Interviewer: The target is a lipoyl-binding domain-containing protein from Desulfitibacter: MKKLLRITIEGKTYEVEVEEIGVEGAKSAEISKTAPVPTTAPQIAQTPKETPKVAAEGEIVPAPIPGKVLSIKVKSGDTVAAGQVILILEAMKMENEITAPVDGQIKEILVSEGQSVNSGETLLIIG

The starting minibinder is: SSYPVEEIDVDEIVRRSPAYANYKPIIKYFLENGPEEEDGRALLESIRLEIERAKTEERREHARLLYMAVEAIVRRRLPN

This is the structural model for those sequences.
């Protein structure tokens, strides 16, 4: 059975056809609804495991893919605008511009130029 | 169309959840160039972590939609 996804990005729509082999995993998320009448199975699955020891009091900017920090364009205390390039990450054999997702001030920079980072690793925090 | 159709508007997701802005150019690159297997796995892992850390249900649902989009792109390139 074939399934079609229409993905719109930068105003252009791409059609991605996928042959369905198994169940649609997204439906499983709704199985955790509170409807089961004998509720002896507590569903506390919404705990984020990455609770940093320092208070995460702002917008975390994580590495979207693994790579190496080539350049940091900002420093703690700087004011940044949404869309402003704040860091260059070498990944996928190219330089990827990492931008500030929101307006704000750089609260903390957790990486250094030349540092390798993993998927989802926090690069900096904007407050 | 006789197929089930899922529509994922990445522009809308990022507009409503700006925290995910940096995934957008990577997803576009994957759509246009097809990902290497390792790069596809790495992006899925990053978005899976966004699902786990999302502070609101809206952010979590937006991250799930991004995960679904990337998974479809990666499966488009896999044999079988």
């Amino acid at each position: 059975m074939k399934k079609l996804l229409r993905i719109t990005i930068e105003g252009k729509t791409y059609e991605v056809e996928v042959e369905e082999i198994g169940v649609e995993g997204a439906k499983s998320a709704e199985i955790s609804k509170t409807a089961p009448v004998p509720t002896t199975a507590p569903q506390i699955a919404q705990t984020p495991k990455e609770t940093p020891k320092v208070a995460a009091e702002g917008e975390i900017v994580p590495a979207p893919i693994p790579g190496k920090v080539l350049s940091i364009k900002v420093k703690s205390g700087d004011t940044v605008a949404a869309g402003q390039v704040i860091l260059i990450l070498e990944a996928m054999k190219m330089e990827n511009e990492i931008t500030a997702p929101v307006d704000g001030q750089i609260k903390e920079i957790l990486v250094s130029e030349g540092q390798s980072v993993n998927s989802g690793e926090t690069l900096l925090i904007i407050g | 169309s006789s197929y089930p159709v899922e529509e994922i508007d990445v522009d809308e997701i990022v507009r409503r959840s700006p925290a995910y802005a940096n995934y957008k150019p990577i997803i576009k690159y994957f759509l246009e160039n097809g990902p290497e297997e390792e790069d596809g796995r790495a992006l899925l892992e990053s978005i899976r972590l966004e699902i786990e850390r999302a502070k609101t249900e809206e952010r979590r649902e937006h991250a799930r939609l991004l995960y679904m989009a990337v998974e479809a792109i990666v499966r488009r390139r896999l044999p079988n």

Designer: All structures and binding changes here are computed predictions, not laboratory observations.

Interviewer: In the first round, how does Pro4→Tyr/Glu6→Val affect binding?

Designer: Predicted binding improves, making this the template, the design to build on. Both positions lie in the binder strand that pairs with a target strand. Unlike proline, Tyr4 has a backbone NH to donate; it adds a backbone hydrogen bond to target Lys2 and packs on target Lys3. Val6 keeps its backbone bonds as the pose shifts.

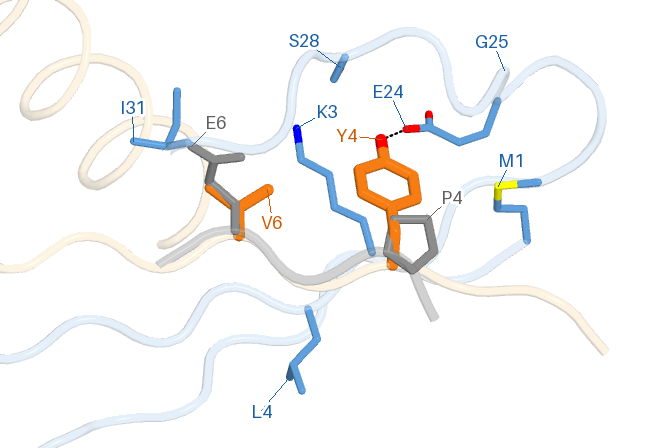
Pro4→Tyr/Glu6→Val near target Met1, Lys3, Leu4 and Ile31, with old side chains gray, new ones orange and target residues blue. Only one of the repeated predictions is pictured each time, with dashes for its possible hydrogen bonds; the text counts only contacts that most of the models share.

Interviewer: Which way does Val5→Ile/Asp11→Gly/Glu12→Lys/Tyr29→Gln shift affinity?

Designer: Downward, by prediction, so the template stays. The binder moves, and its Ile5 loses target Arg6, Gly11 lacks aspartate's hydrogen bonds to the backbone of target Glu10 and Gly11, and Gln29 loses target Met92. Any of these could contribute.

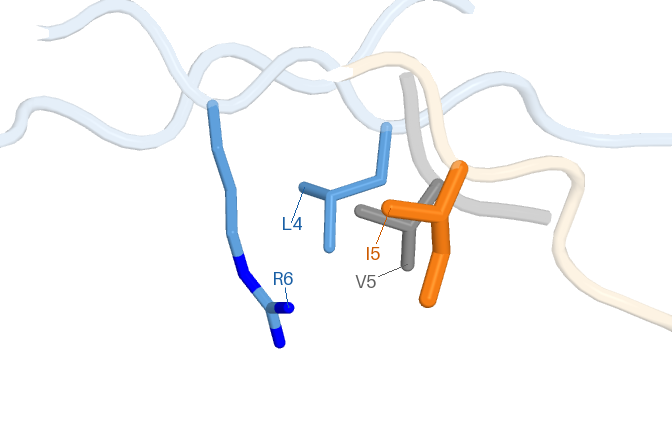
Val5→Ile beside target Leu4 and Arg6.

Interviewer: Would Ala42→Gly/Glu58→Arg disrupt binding?

Designer: No, it enhances modelled binding and becomes the template. In the binder's third helix, Gly42 gives up target Pro66 but keeps its backbone bond to target Ser119, while binder Ser46 gains one to the backbone of target Ala63. Losing the methyl may let the helix settle, though Arg58, without steady contact, could also contribute.

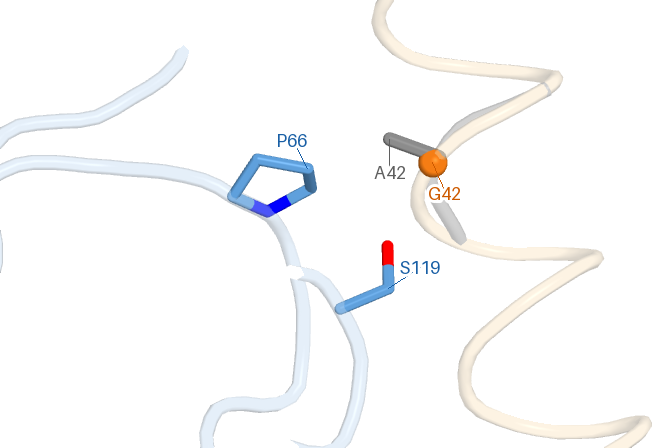
Ala42→Gly beside target Pro66 and Ser119.

Interviewer: Is Ser2→Asn/Ile26→Phe an upgrade?

Designer: More of a predicted sidegrade, and we leave it. Asn2 keeps the backbone bond to target Lys2. In the second helix, Phe26 retains target Pro64, Ile65 and Met92 and reaches Asn96 and Ile98, without evident benefit.

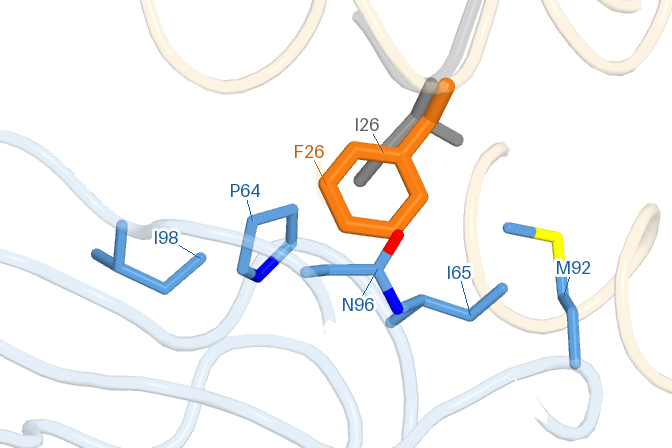
Ile26→Phe among target Pro64, Ile65, Met92, Asn96 and Ile98.

Interviewer: Where does affinity move with Arg48→Glu/Tyr67→Asp?

Designer: Sharply downward in the model, so both are dropped. Neither position steadily touches the target, yet the pose shifts and the binder strand loses its backbone bonds to target Lys2. Added negative charge or disturbed helix packing might be responsible.

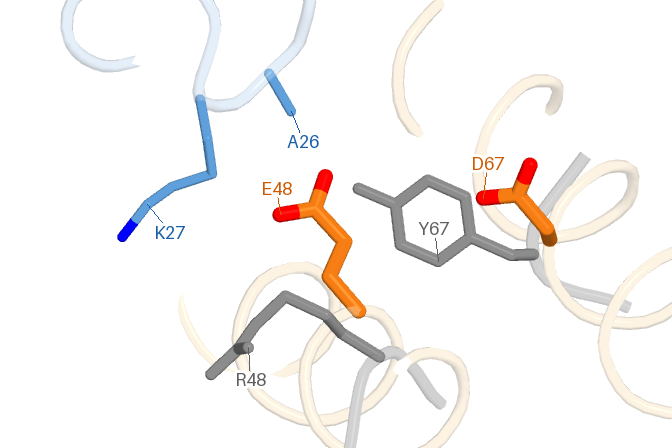
Arg48→Glu/Tyr67→Asp, with target Ala26 and Lys27.

Interviewer: In what direction, if any, would Tyr4→Pro/Val6→Glu move binding?

Designer: Down, the prediction says, so Tyr4 and Val6 stay. Restoring the original pair removes backbone bonds to target Lys2 and Leu4, and packing on its Met1 and Lys3. That supports strand-friendly residues here, without separating the two substitutions.

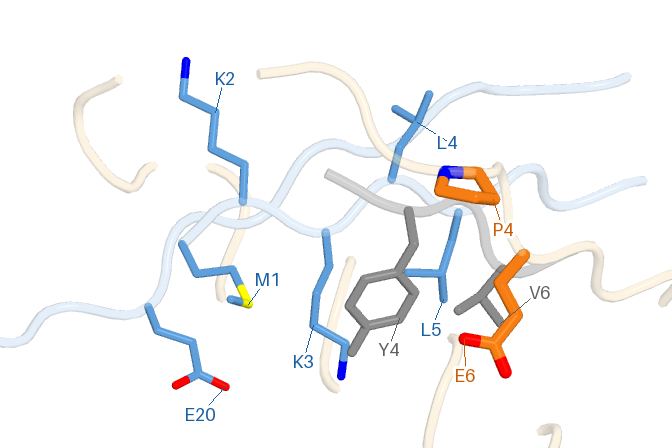
Tyr4→Pro/Val6→Glu along target Met1 to Leu5, with Glu20.

Interviewer: How would you characterise Leu43→Met/Met68→Glu/Arg76→Ala/Pro79→Asn?

Designer: Improved binding is predicted, and all four enter the template. In the fourth helix, Met68 only grazed target Leu5, whereas Glu68 forms a salt bridge with target Lys3, a plausible but unisolated source of the gain. Met43 remains marginal, Ala76 loosens contact with target Val16, and Asn79 makes no steady contact.

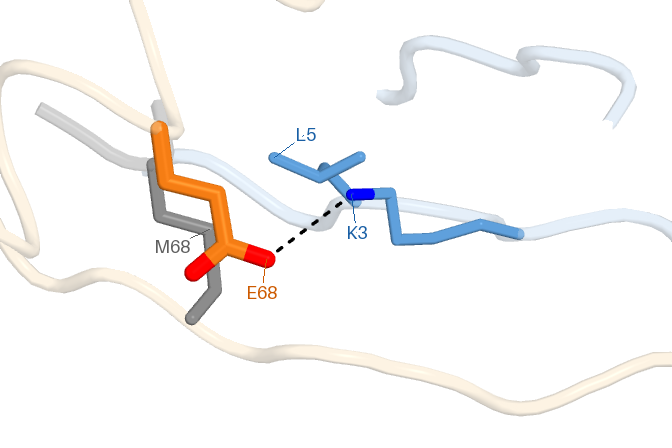
Met68→Glu beside target Lys3 and Leu5.

Interviewer: Predict the shift for Ile26→Phe/Asn80→Gln.

Designer: Predicted affinity is about unchanged, and the template stays. The ring again extends to target Asn96 and Ile98, while the binder's last residue stays clear. More contact need not mean tighter predicted binding.

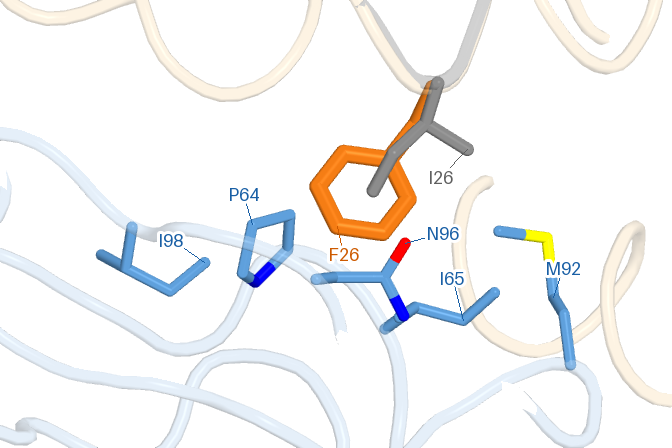
Ile26→Phe against target Pro64, Ile65, Met92, Asn96 and Ile98.

Interviewer: Would Ala19→Val/Ile26→Phe/Ala72→Gly/Val74→Leu disrupt binding?

Designer: No, computed binding strengthens, giving a new template. Phe26 spreads as before, Val19 brushes target Val102, Gly72 eases off target Leu5, and Leu74 makes no steady contact. Binder Val6 now packs on that Leu5, perhaps reflecting a closer strand fit. Since Phe26 brought no gain in earlier rounds, its companions probably matter.

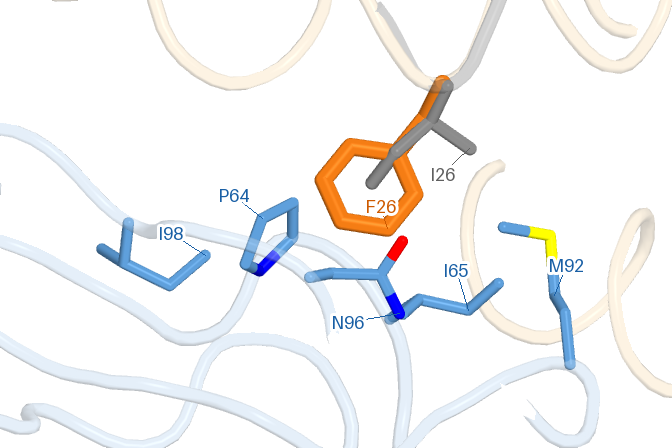
Ile26→Phe with target Pro64, Ile65, Met92, Asn96 and Ile98.

Interviewer: Is Glu7→Thr/Ile27→Val/Phe30→Tyr/Glu32→Ile an upgrade?

Designer: No, a predicted downgrade, and it is set aside. Thr7 loses the salt bridge to target Arg6, and Ile32 cannot hydrogen-bond to target Tyr14. Val27 and Tyr30 keep their packing partners, so the lost glutamates are the likelier cause.

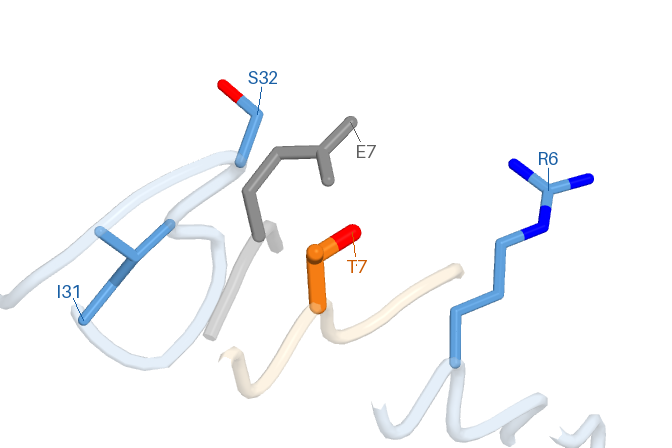
Glu7→Thr near target Arg6, Ile31 and Ser32.

Interviewer: Which direction does affinity take with Ser2→Asn/Ser46→Gln?

Designer: The model sends it far downward; the template holds. Binder Ser46 hydrogen-bonds to the backbone of target Ala63, Pro64 and Gly120. Glutamine, seemingly too long for that niche, loses those bonds and rests on target Pro62. Asn2 was tolerated earlier, which points to position 46.

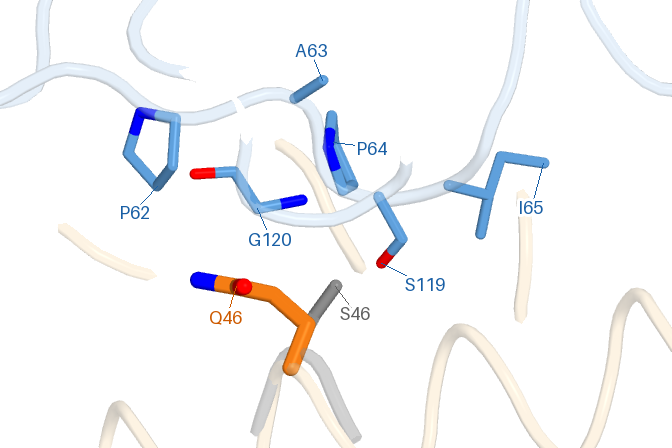
Ser46→Gln near target Pro62 to Ile65, Ser119 and Gly120.

Interviewer: How, if at all, would Tyr23→Val/Phe30→Val/Glu32→Gly/Arg53→Lys move binding?

Designer: Steeply down, as modelled, so none is kept. Those binder positions lose their respective grips on target Pro64, Met92, Tyr14 and Ile60, and the pose shifts. The smaller side chains presumably cannot span the gap.

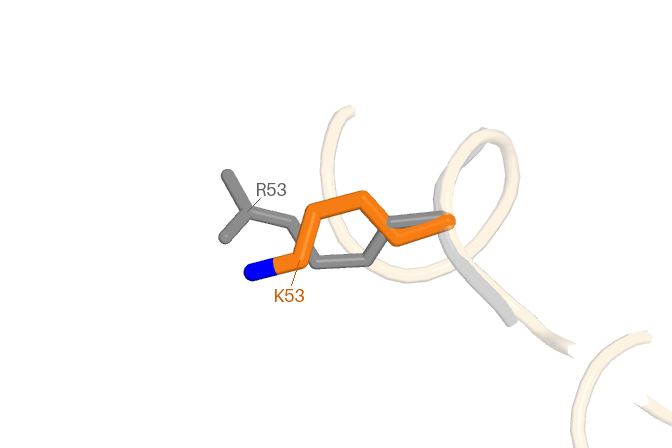
Arg53→Lys, with no target residue close enough to draw.

Interviewer: What is the outcome of Ser46→Met/Lys55→Leu?

Designer: Badly impaired predicted binding, leaving the template in place. Met46 packs against the target's loops but cannot replace serine's hydrogen bonds. Leu55, in a binder loop, also forfeits a salt bridge to target Glu59 and a bond to its Gly58 backbone, so both may contribute.

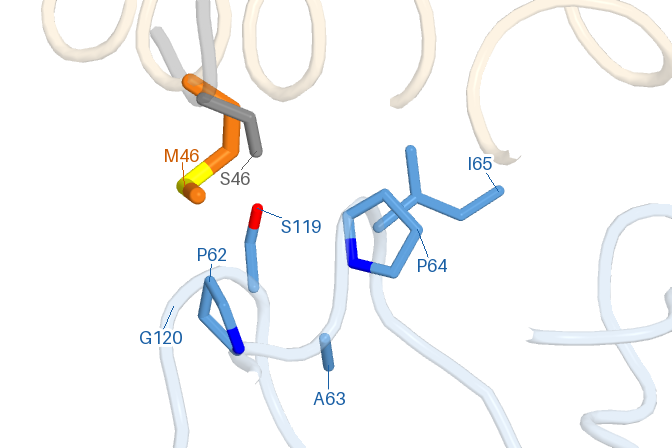
Ser46→Met near target Pro62 to Ile65, Ser119 and Gly120.

Interviewer: Which way does Val10→Thr/Asn22→His shift affinity?

Designer: It is predicted to drop a long way, and we keep neither. Thr10 preserves its contacts and adds a bond to target Thr8. In the second helix, Asn22 hydrogen-bonded to both backbone and side chain of target Thr99; the bulkier histidine turns to target Pro62 and Pro64 instead. Binder Ser46 also loses its Pro64 bond. I suspect the histidine, though it isn't isolated.

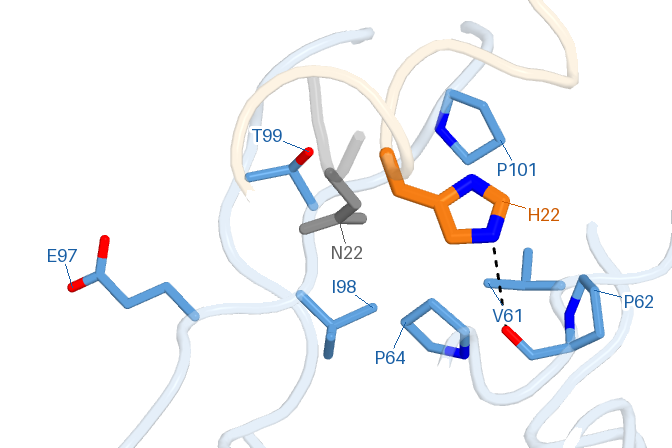
Asn22→His near target Pro62, Pro64, Ile98 and Thr99.

Interviewer: Would Ser2→Asn/Thr56→Ser disrupt binding?

Designer: No, predicted binding looks undisturbed, and the template remains. Asn2 loses target Met1 but keeps the backbone bond to Lys2, which needs no particular side chain. Binder Thr56 only skimmed target Glu50, leaving little to lose.

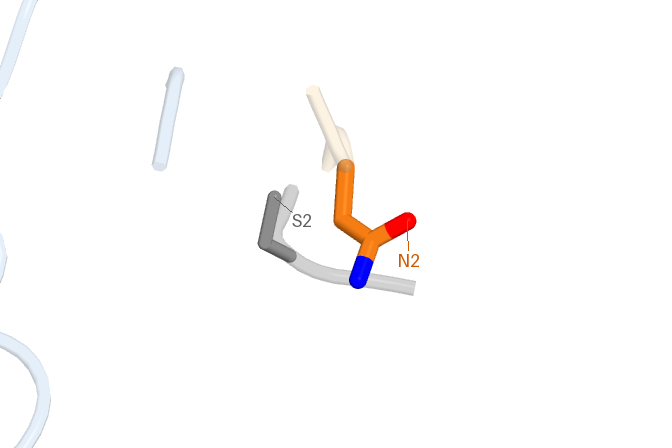
Ser2→Asn, with no target residue near enough to show.

Interviewer: Is Ile8→Met/Val10→Ala/Met43→Thr/Glu68→Pro an upgrade?

Designer: No, a large predicted downgrade, so it is discarded. Met8 and Ala10 keep their backbone bonds, and Thr43 stays peripheral. Pro68 removes the salt bridge to target Lys3 and may distort the fourth helix, where binder Arg75 loses its bond to target Glu19.

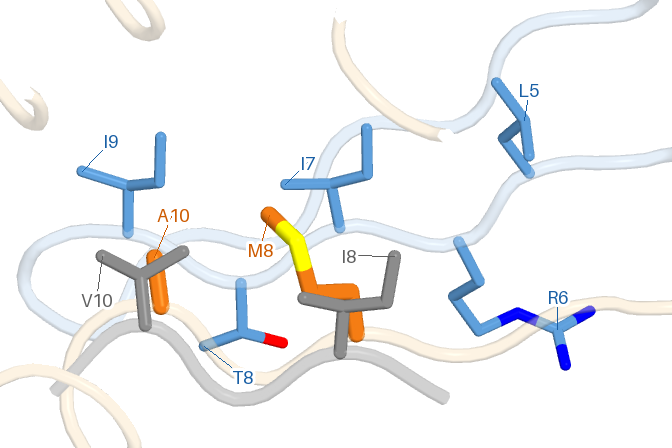
Ile8→Met/Val10→Ala along target Leu5 to Ile9.

Interviewer: Which design comes out best?

Designer: The round nine template, predicted to bind far better than the start: SSYYVVEIDVDEIVRRSPVYANYKPFIKYFLENGPEEEDGRGMLESIRLEIERAKTERRREHARLLYEAVEGILRARLNN

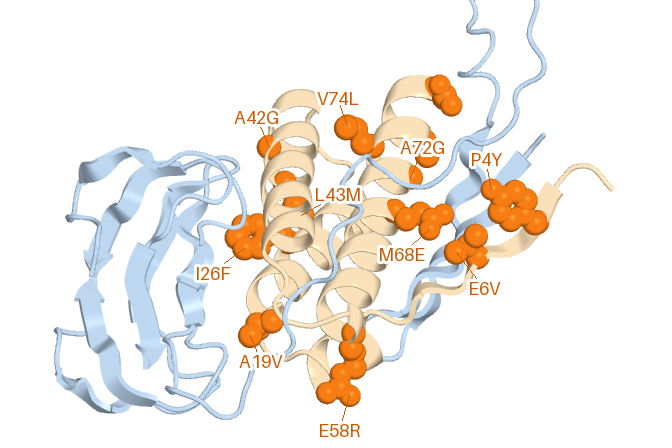
The final complex, target pale blue and binder pale orange, with side chains changed from the start as orange spheres.

Interviewer: What does this target want from a binder?

Designer: The predictions favor a strand pairing with target Lys2 through Thr8, with residues like Tyr4 and Val6 rather than the proline and glutamate pair. They favor large hydrophobic side chains at binder positions 23, 26 and 30, covering target Pro64, Ile65 and Met92; isoleucine and phenylalanine both serve at 26.

Compact polar residues suit the target's exposed backbone, above all binder Ser46 and probably Asn22. Around these, the preferred binder side chains are Glu7 facing target Arg6, Glu68 facing Lys3, Glu32 facing Tyr14, Lys55 facing Glu59, and Asp11 facing the Glu10 loop, though their evidence comes from combined substitutions.

The predictions argue against bulk at 46, shrinking the second helix's contact residues, proline within the fourth helix, and assuming that positions away from the interface can change freely.